Interviewer: The target is the FeS assembly SUF system protein from Limosilactobacillus pontis.

Target sequence: MNEVRQDGQIVDQIIKALQGVVDPELGIDLVNLGLIYGIDMTIDGTVTVTMTLTTMGCPITDVLRQMIETAIRKVNGVCRVRVDVVWEPAWTPARMSRLAKITLGYHG

Starting nanobody: QVQLQESGGGLVQAGGSLRLSCAASGNIFSNIGMGWYRQAPGKEREFVAAIYGGGRTYYADSVKGRFTISRDNAKNTVYLQMNSLKPEDTAVYYCASDILGYWGQGTQVTVSS

Structure prediction before any mutation:
């Protein structure tokens, strides 16, 4: 789970909005899957989401970017959204929430 | 500040049905991954069911086919419909969002034989 950095209420609302952005095969959101590495907001209302994917070159990357931007723009106080996809640190199943690990049957 | 409150528990005979509700005090749960858990006396809390923001649901093997999790976004409420109840379903049932750290206080379900 990503740490709150600026104005904790807005970042919490961004995290809640991101739970509406789901992996289309699993139906589990990017937050529970542990794909969101960071959320940063500047004073001018620019939000940067740092995230990863499980496979480099994922064909749905642009769709996910658009879904993330749409979801976050609905949060009051957000003016502009950037999505930075990173590959380090590499994603592992340990990054998933406890609920998602149980749901998908990963051992503990 | 958001609070989760379970309701709908009670005493029911084996084979009966109950519908649990998990209501949030706030407009924050329409997209949130939510889980139902249960804990019987002297046992560890166990997973029962999950619903995610896209509507996808998952169930523990012990309840598949008998329990249904659902969400009413307009009411900011998650439900657990429990059919064909067994004495083994006796427990305190909790709803929670692990990501946001919100847990309800629990509602008692007692199934008599």
């Amino acid at each position: 789970m990503n740490e709150v950095r600026q104005d904790g209420q807005i970042v919490d609302q961004i995290i809640k909005a991101l739970q509406g952005v789901v992996d289309p095969e699993l139906g589990i959101d990017l937050v529970n899957l542990g794909l969101i590495y960071g959320i940063d907001m500047t004073i001018d209302g620019t939000v940067t989401v740092t995230m990863t994917l499980t496979t480099m070159g994922c064909p749905i990357t642009d769709v996910l970017r658009q879904m993330i931007e749409t979801a976050i723009r609905k949060v009051n106080g957000v003016c502009r959204v950037r999505v930075d996809v990173v590959w380090e640190p590499a994603w592992t199943p340990a990054r998933m929430s406890r609920l998602a690990k149980i749901t998908l049957g990963y051992h503990g | 500040q958001v609070q989760l409150q379970e309701s709908g528990g009670g005493l029911v005979q084996a084979g009966g049905s109950l519908r649990l509700s998990c209501a949030a005090s706030g407009n924050i749960f329409s997209n949130i991954g939510m889980g139902w858990y249960r804990q019987a006396p002297g046992k560890e809390r166990e997973f029962v069911a999950a619903i995610y923001g896209g509507g996808r649901t998952y169930y523990a093997d012990s309840v598949k086919g008998r329990f249904t999790i659902s969400r009413d976004n307009a009411k900011n409420t998650v439900y657990l419909q429990m059919n064909s109840l067994k004495p083994e379903d006796t427990a305190v049932y909790y709803c929670a969002s692990d990501i946001l750290g919100y847990w309800g206080q629990g509602t008692q379900v007692t199934v008599s034989s």

Designer: All structures and binding outcomes here are computed by a model rather than measured.

Interviewer: Numbering each chain sequentially, round one makes Y52S and I99V in the binder. How do they compare with the start?

Designer: Y52, in CDR2, lies against the target's I28, N32, L99 and T103, hydrogen bonding to T103 and the L99 backbone. I99, in CDR3, touches the target's V31, N32 and S97. The variant probably falls far short, and the model cannot place it reliably. Both side chains shrink, which may leave gaps, but their effects cannot be separated.

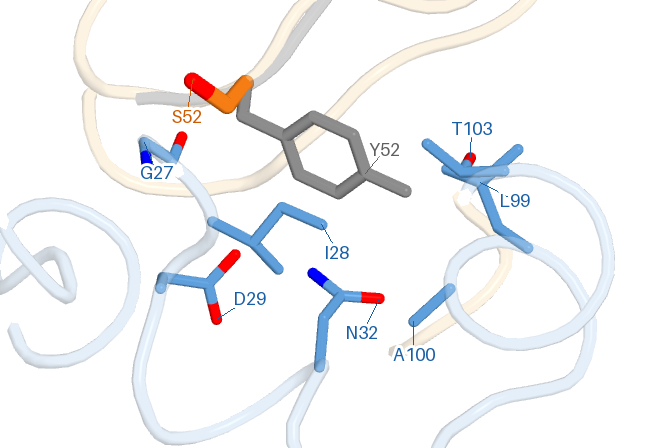
Y52S overlaid on the earlier pose near target I28, N32, L99 and T103, with the old side chain gray, the new one orange and the target blue. Dashes in these pictures mark polar contacts in a single prediction; the text follows the consensus of the predictions, so the two can differ.

Interviewer: Are Y52N and L100I expected to increase affinity?

Designer: They replace that same tyrosine and the CDR3 leucine resting on the target's K16. No, a large decrease is expected, with no dependable pose. Asparagine can hydrogen bond but lacks the ring's reach and surface, a plausible cost, though L100I may contribute.

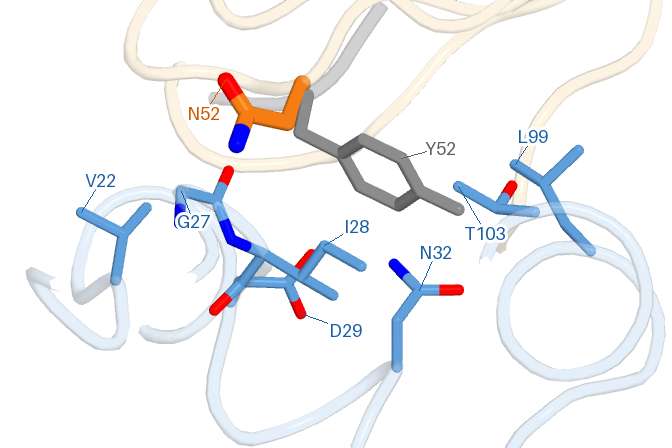
Y52N overlaid on the earlier pose near target I28, N32, L99 and T103.

Interviewer: Good or bad for predicted binding: I28V with R56H?

Designer: The binder's I28, in CDR1, touches the target's K16. R56, in CDR2, lies along the target's G27 and hydrogen bonds to the L26 backbone. Very bad, the model predicts, and the binding mode becomes uncertain. Histidine is shorter and usually uncharged, so it may miss that backbone, but neither mutation is tested alone.

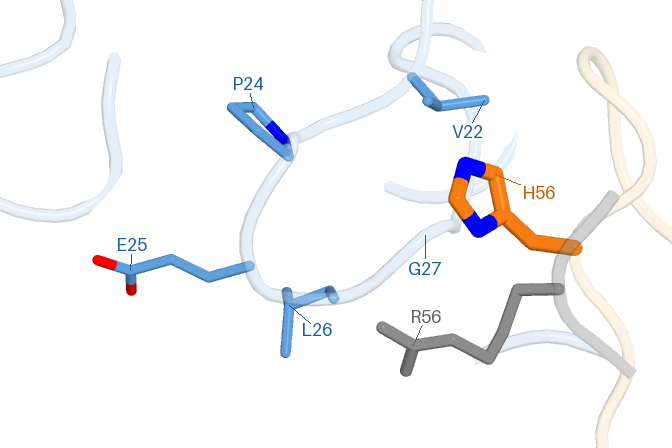
R56H beside target E25, L26 and G27.

Interviewer: Which is predicted to bind more tightly, the running best or a variant with G35S and D98L?

Designer: G35, in CDR1, only grazes the target's L99, while D98, in CDR3, hydrogen bonds to that leucine's backbone. The running best, by a wide predicted margin; the variant finds no convincing placement. A leucine side chain cannot hydrogen bond, and serine adds bulk where there may be little room. Either could be responsible.

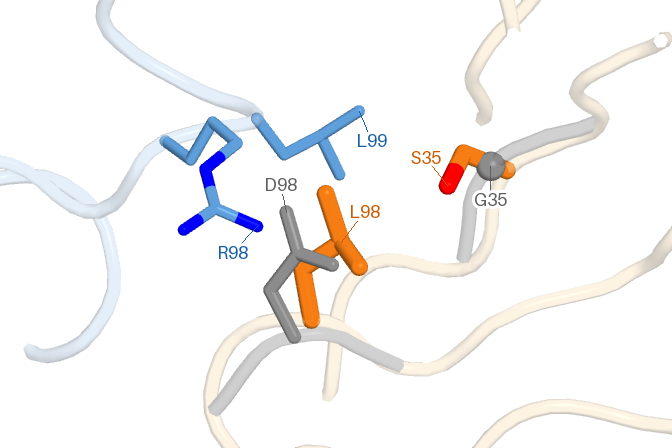
D98L and G35S overlaid on the earlier pose near target R98 and L99.

Interviewer: How does I32F compare with the running best?

Designer: I32, in CDR1, sits against K16 and Q19 on a target helix. The variant probably underperforms. The phenylalanine only brushes Q19 and loses K16, although the binder's F29 now reaches K16 and its R56 settles against the target's L26. The ring seems too bulky for this spot, and the new contacts apparently do not compensate.

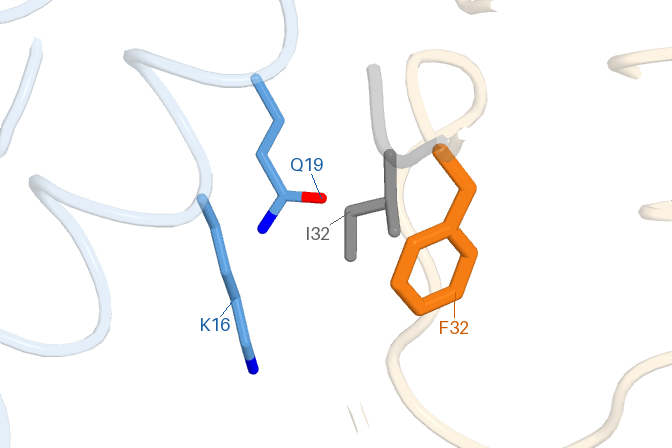
I32F beside target K16 and Q19.

Interviewer: Is G53R with Y58F expected to raise affinity?

Designer: Both are in CDR2. G53 lightly touches the target's Q19 and V22. Y58 rests on the target's I28 and T103 and hydrogen bonds to the L26 backbone. No, a steep drop is expected, with no trustworthy pose. Phenylalanine lacks the hydroxyl for that bond, and arginine may crowd the space beside the glycine.

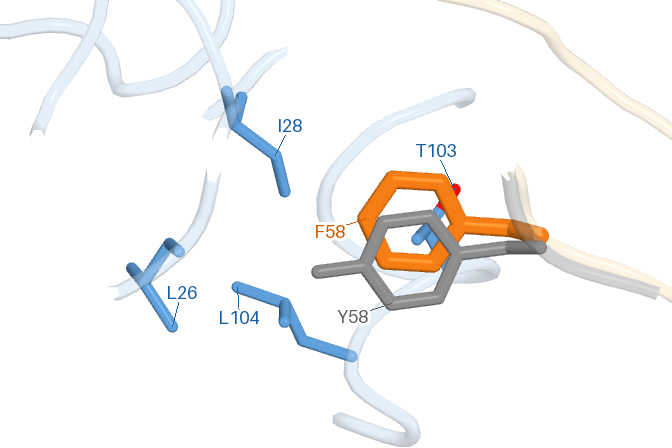
Y58F overlaid on the earlier pose near target L26, I28 and T103.

Interviewer: Is Y58R alone good or bad?

Designer: It replaces the tyrosine spanning the target's L26, I28 and T103. The prediction is very bad, and no clear binding mode emerges. Arginine can donate hydrogen bonds, but a flexible, charged chain is probably a poor substitute for a ring on this largely nonpolar patch.

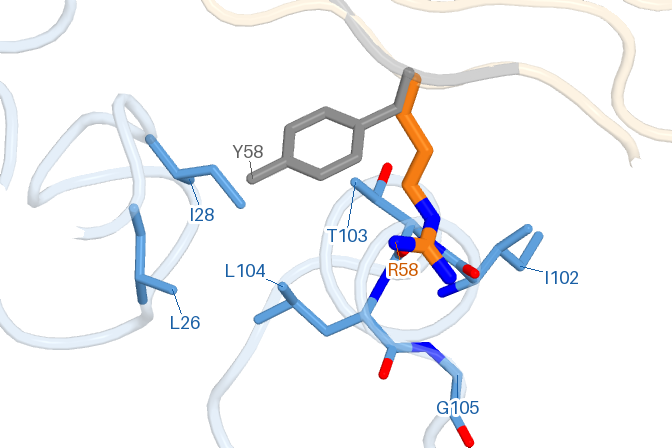
Y58R overlaid on the earlier pose near target L26, I28 and T103.

Interviewer: Which is expected to hold the target better, I32E with I99H or the running best?

Designer: The binder's I32 contacts the target's K16 and Q19, and its I99 covers V31, N32 and S97. The running best is predicted to bind far better, and the variant's position is unresolved. Glutamate might in principle pair with K16, but making both nonpolar contacts polar may cost more than that could return.

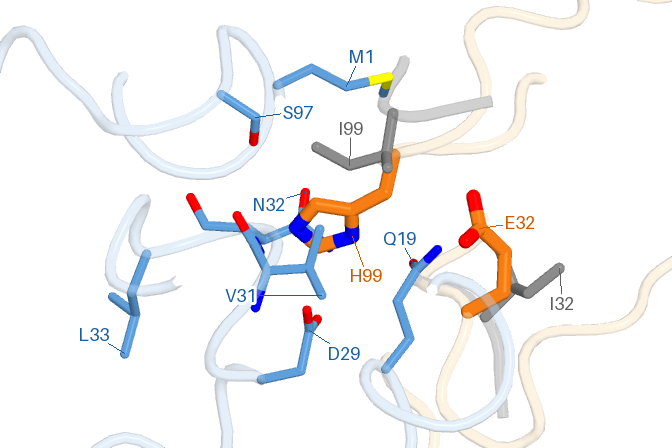
I99H and I32E overlaid on the earlier pose near target Q19, V31, N32 and S97.

Interviewer: How does G35F measure up?

Designer: This glycine sits just within reach of the target's L99. The variant probably does far worse, with no reliable pose. A light contact need not mean spare room: the ring may collide with L99 or with neighbouring binder residues.

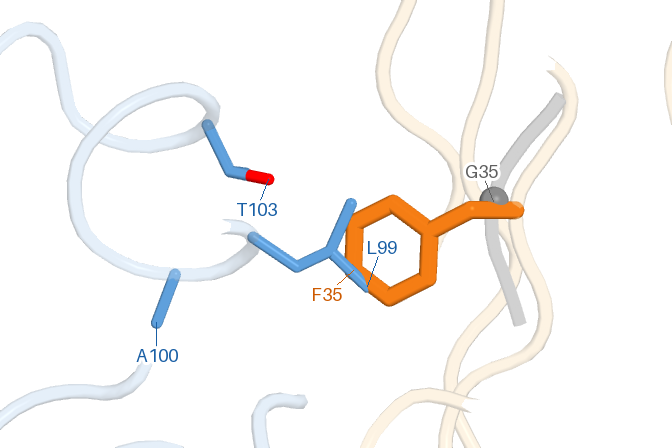
G35F overlaid on the earlier pose near target L99, A100 and T103.

Interviewer: Do you expect a gain from I32L and Y58S?

Designer: I32 meets the target's K16 and Q19, and Y58 its L26, I28 and T103. No, I expect a large loss, and the model settles on no clear arrangement. Serine keeps a hydroxyl but probably cannot reach as far or cover the same surface. The leucine's share is unknown.

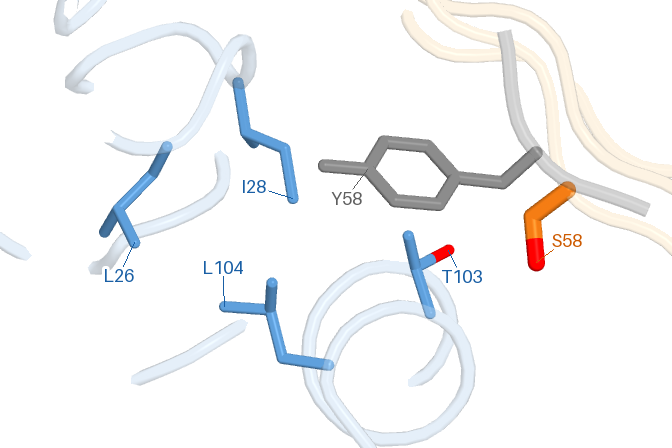
Y58S beside target L26, I28 and T103.

Interviewer: Good or bad: R56W with I99S?

Designer: R56 engages the target's loop at L26 and G27, and I99 lies over V31, N32 and S97. Very bad by prediction, again without a credible pose. Tryptophan lacks arginine's charge and flexibility, while serine gives up nonpolar surface, so both contacts may suffer.

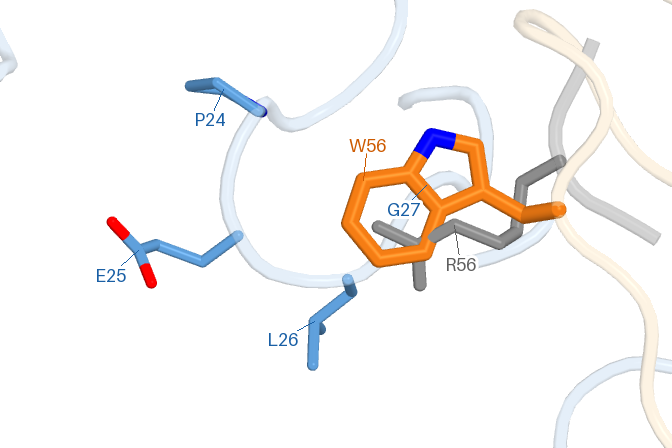
R56W beside target P24, E25, L26 and G27.

Interviewer: Which has the higher computed affinity, I28L with I32V or the running best?

Designer: Both binder isoleucines touch the target's K16, and I32 also meets Q19. The variant is predicted to be tighter, so it becomes the running best. L28 now only skims K16, and V32 keeps K16 but leaves Q19. Thinner contacts don't explain a gain. Perhaps CDR1 sits more comfortably against the helix, but neither mutation can take the credit alone.

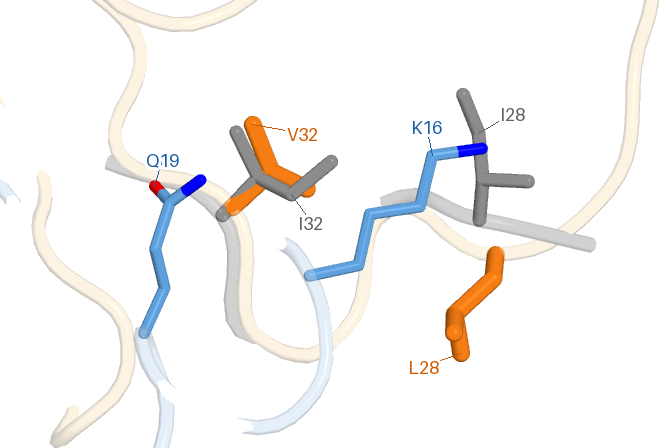
I32V and I28L beside target K16 and Q19.

Interviewer: How does adding G33A compare?

Designer: G33, in CDR1, hydrogen bonds through its backbone to the target's Q19. The variant probably outperforms the running best, and it is carried forward. Alanine keeps that bond and makes no evident new contact. Its methyl restricts the backbone, which may steady the loop in its binding shape.

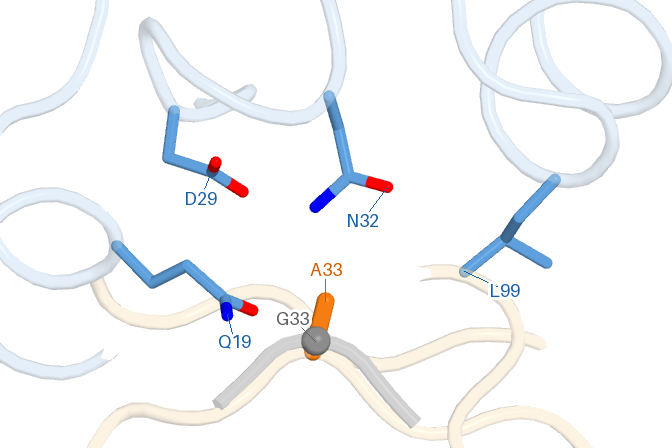
G33A near target Q19, D29, N32 and L99.

Interviewer: Is Y52F expected to increase affinity?

Designer: Y52 still lies against the target's I28, N32, L99 and T103, and hydrogen bonds to T103. No, a decrease is expected. The ring keeps its neighbours and adds the target's A100, but the T103 bond goes. The binder's R56 loses a bond to the E25 backbone, and Y58 loses both its bond to L26 and its contact with the target's I28. New contacts form, from R56 to T103, Y58 to I102 and L100 to I15, evidently without making up the loss. The hydroxyl seems to help position CDR2.

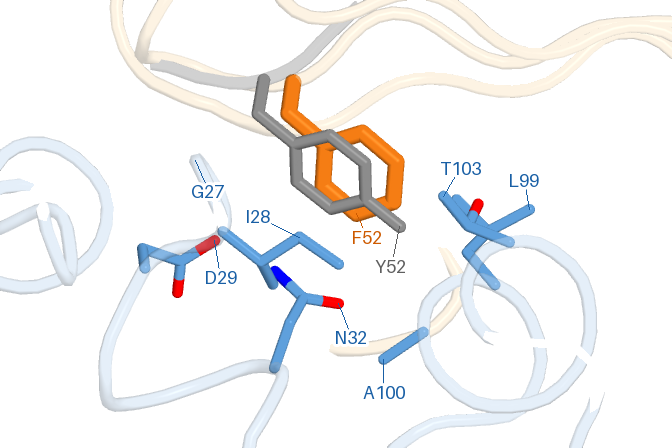
Y52F among target I28, N32, L99, A100 and T103.

Interviewer: Are L28W and Y52A good or bad?

Designer: The binder's L28 has only a glancing contact with the target's K16, while Y52 retains the contacts just described. The pair is predicted to be very bad, and cannot be placed with confidence. Alanine removes both ring and hydroxyl, which fits the other losses at 52, although the tryptophan could also interfere.

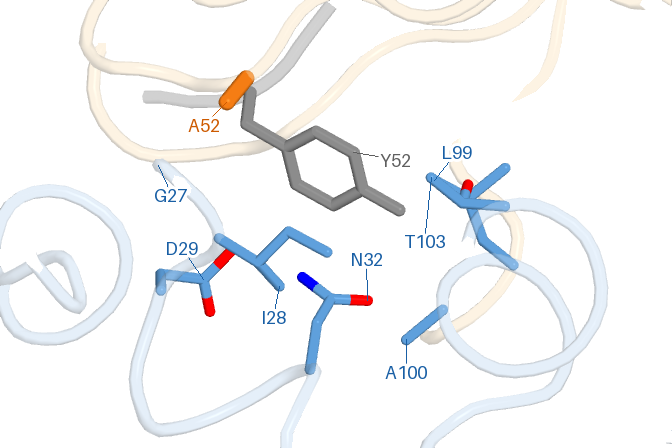
Y52A overlaid on the earlier pose near target I28, N32, L99 and T103.

Interviewer: Which is predicted to bind more tightly, L28T with L100F or the running best?

Designer: The binder's L28 grazes the target's K16, and L100 rests on it. The variant comes out ahead in the prediction, and both mutations are kept. T28 still hardly meets K16, whereas F100 spreads across the target's D12, I15 and K16. The broader ring covering more of the helix is a plausible reason, though it is not tested without L28T.

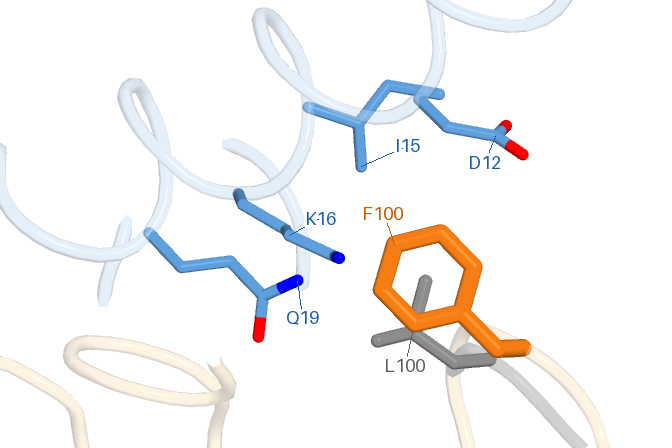
L100F beside target D12, I15, K16 and Q19.

Interviewer: How do V32I and D98N compare with the running best?

Designer: V32 touches the target's K16, and D98 both lies against the target's L99 and hydrogen bonds to its backbone. The variant probably does far worse, and its pose is uncertain. Isoleucine was compatible with a pose in the starting design, so suspicion falls on D98N, which removes a charge and swaps an acceptor for a donor. The pairing leaves that unproven.

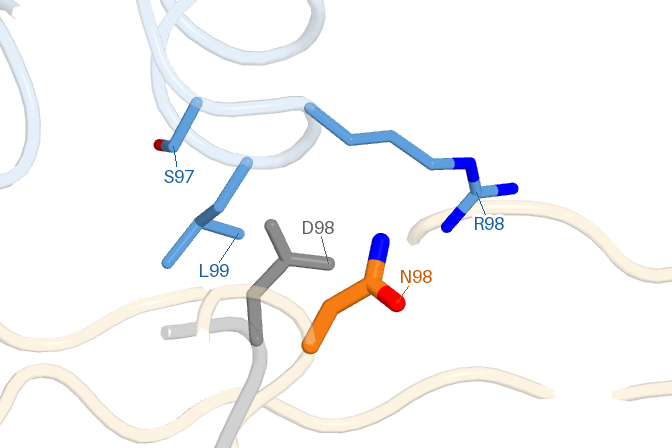
D98N overlaid on the earlier pose near target S97, R98 and L99.

Interviewer: Which design is best overall?

Designer: The one carrying I28T, I32V, G33A and L100F relative to the start. It is predicted to bind far better, with a confidently modelled interface.

Final sequence: QVQLQESGGGLVQAGGSLRLSCAASGNTFSNVAMGWYRQAPGKEREFVAAIYGGGRTYYADSVKGRFTISRDNAKNTVYLQMNSLKPEDTAVYYCASDIFGYWGQGTQVTVSS

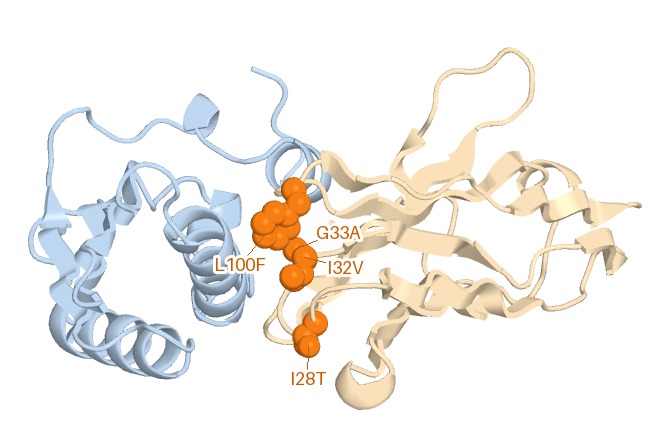
The final complex, with the target pale blue, the binder pale orange and the side chains that differ from the start as orange spheres.

Interviewer: What does this target want from a binder?

Designer: The predictions favor tyrosines at binder positions 52 and 58, with rings against the target's I28 and T103 and hydroxyls available to bond with T103 and the L26 backbone. The binder's F47 and A50 add nonpolar cover for the target's L99. The predictions also favor keeping R56 for the backbone of the target's E25 and L26, D98 for the L99 backbone, and a nonpolar I99 over V31 and N32, though those positions change only in paired mutations.

Along the target helix from D12 to G20, the favored design has a compact valine at binder position 32, an alanine at 33 that preserves the backbone bond to Q19, and an aromatic ring at 100. Position 28 contributes little direct contact and accepts threonine. The predictions argue against bulky rings at 32 and 35, and against giving up either CDR2 tyrosine, even for a residue as similar as phenylalanine at 52.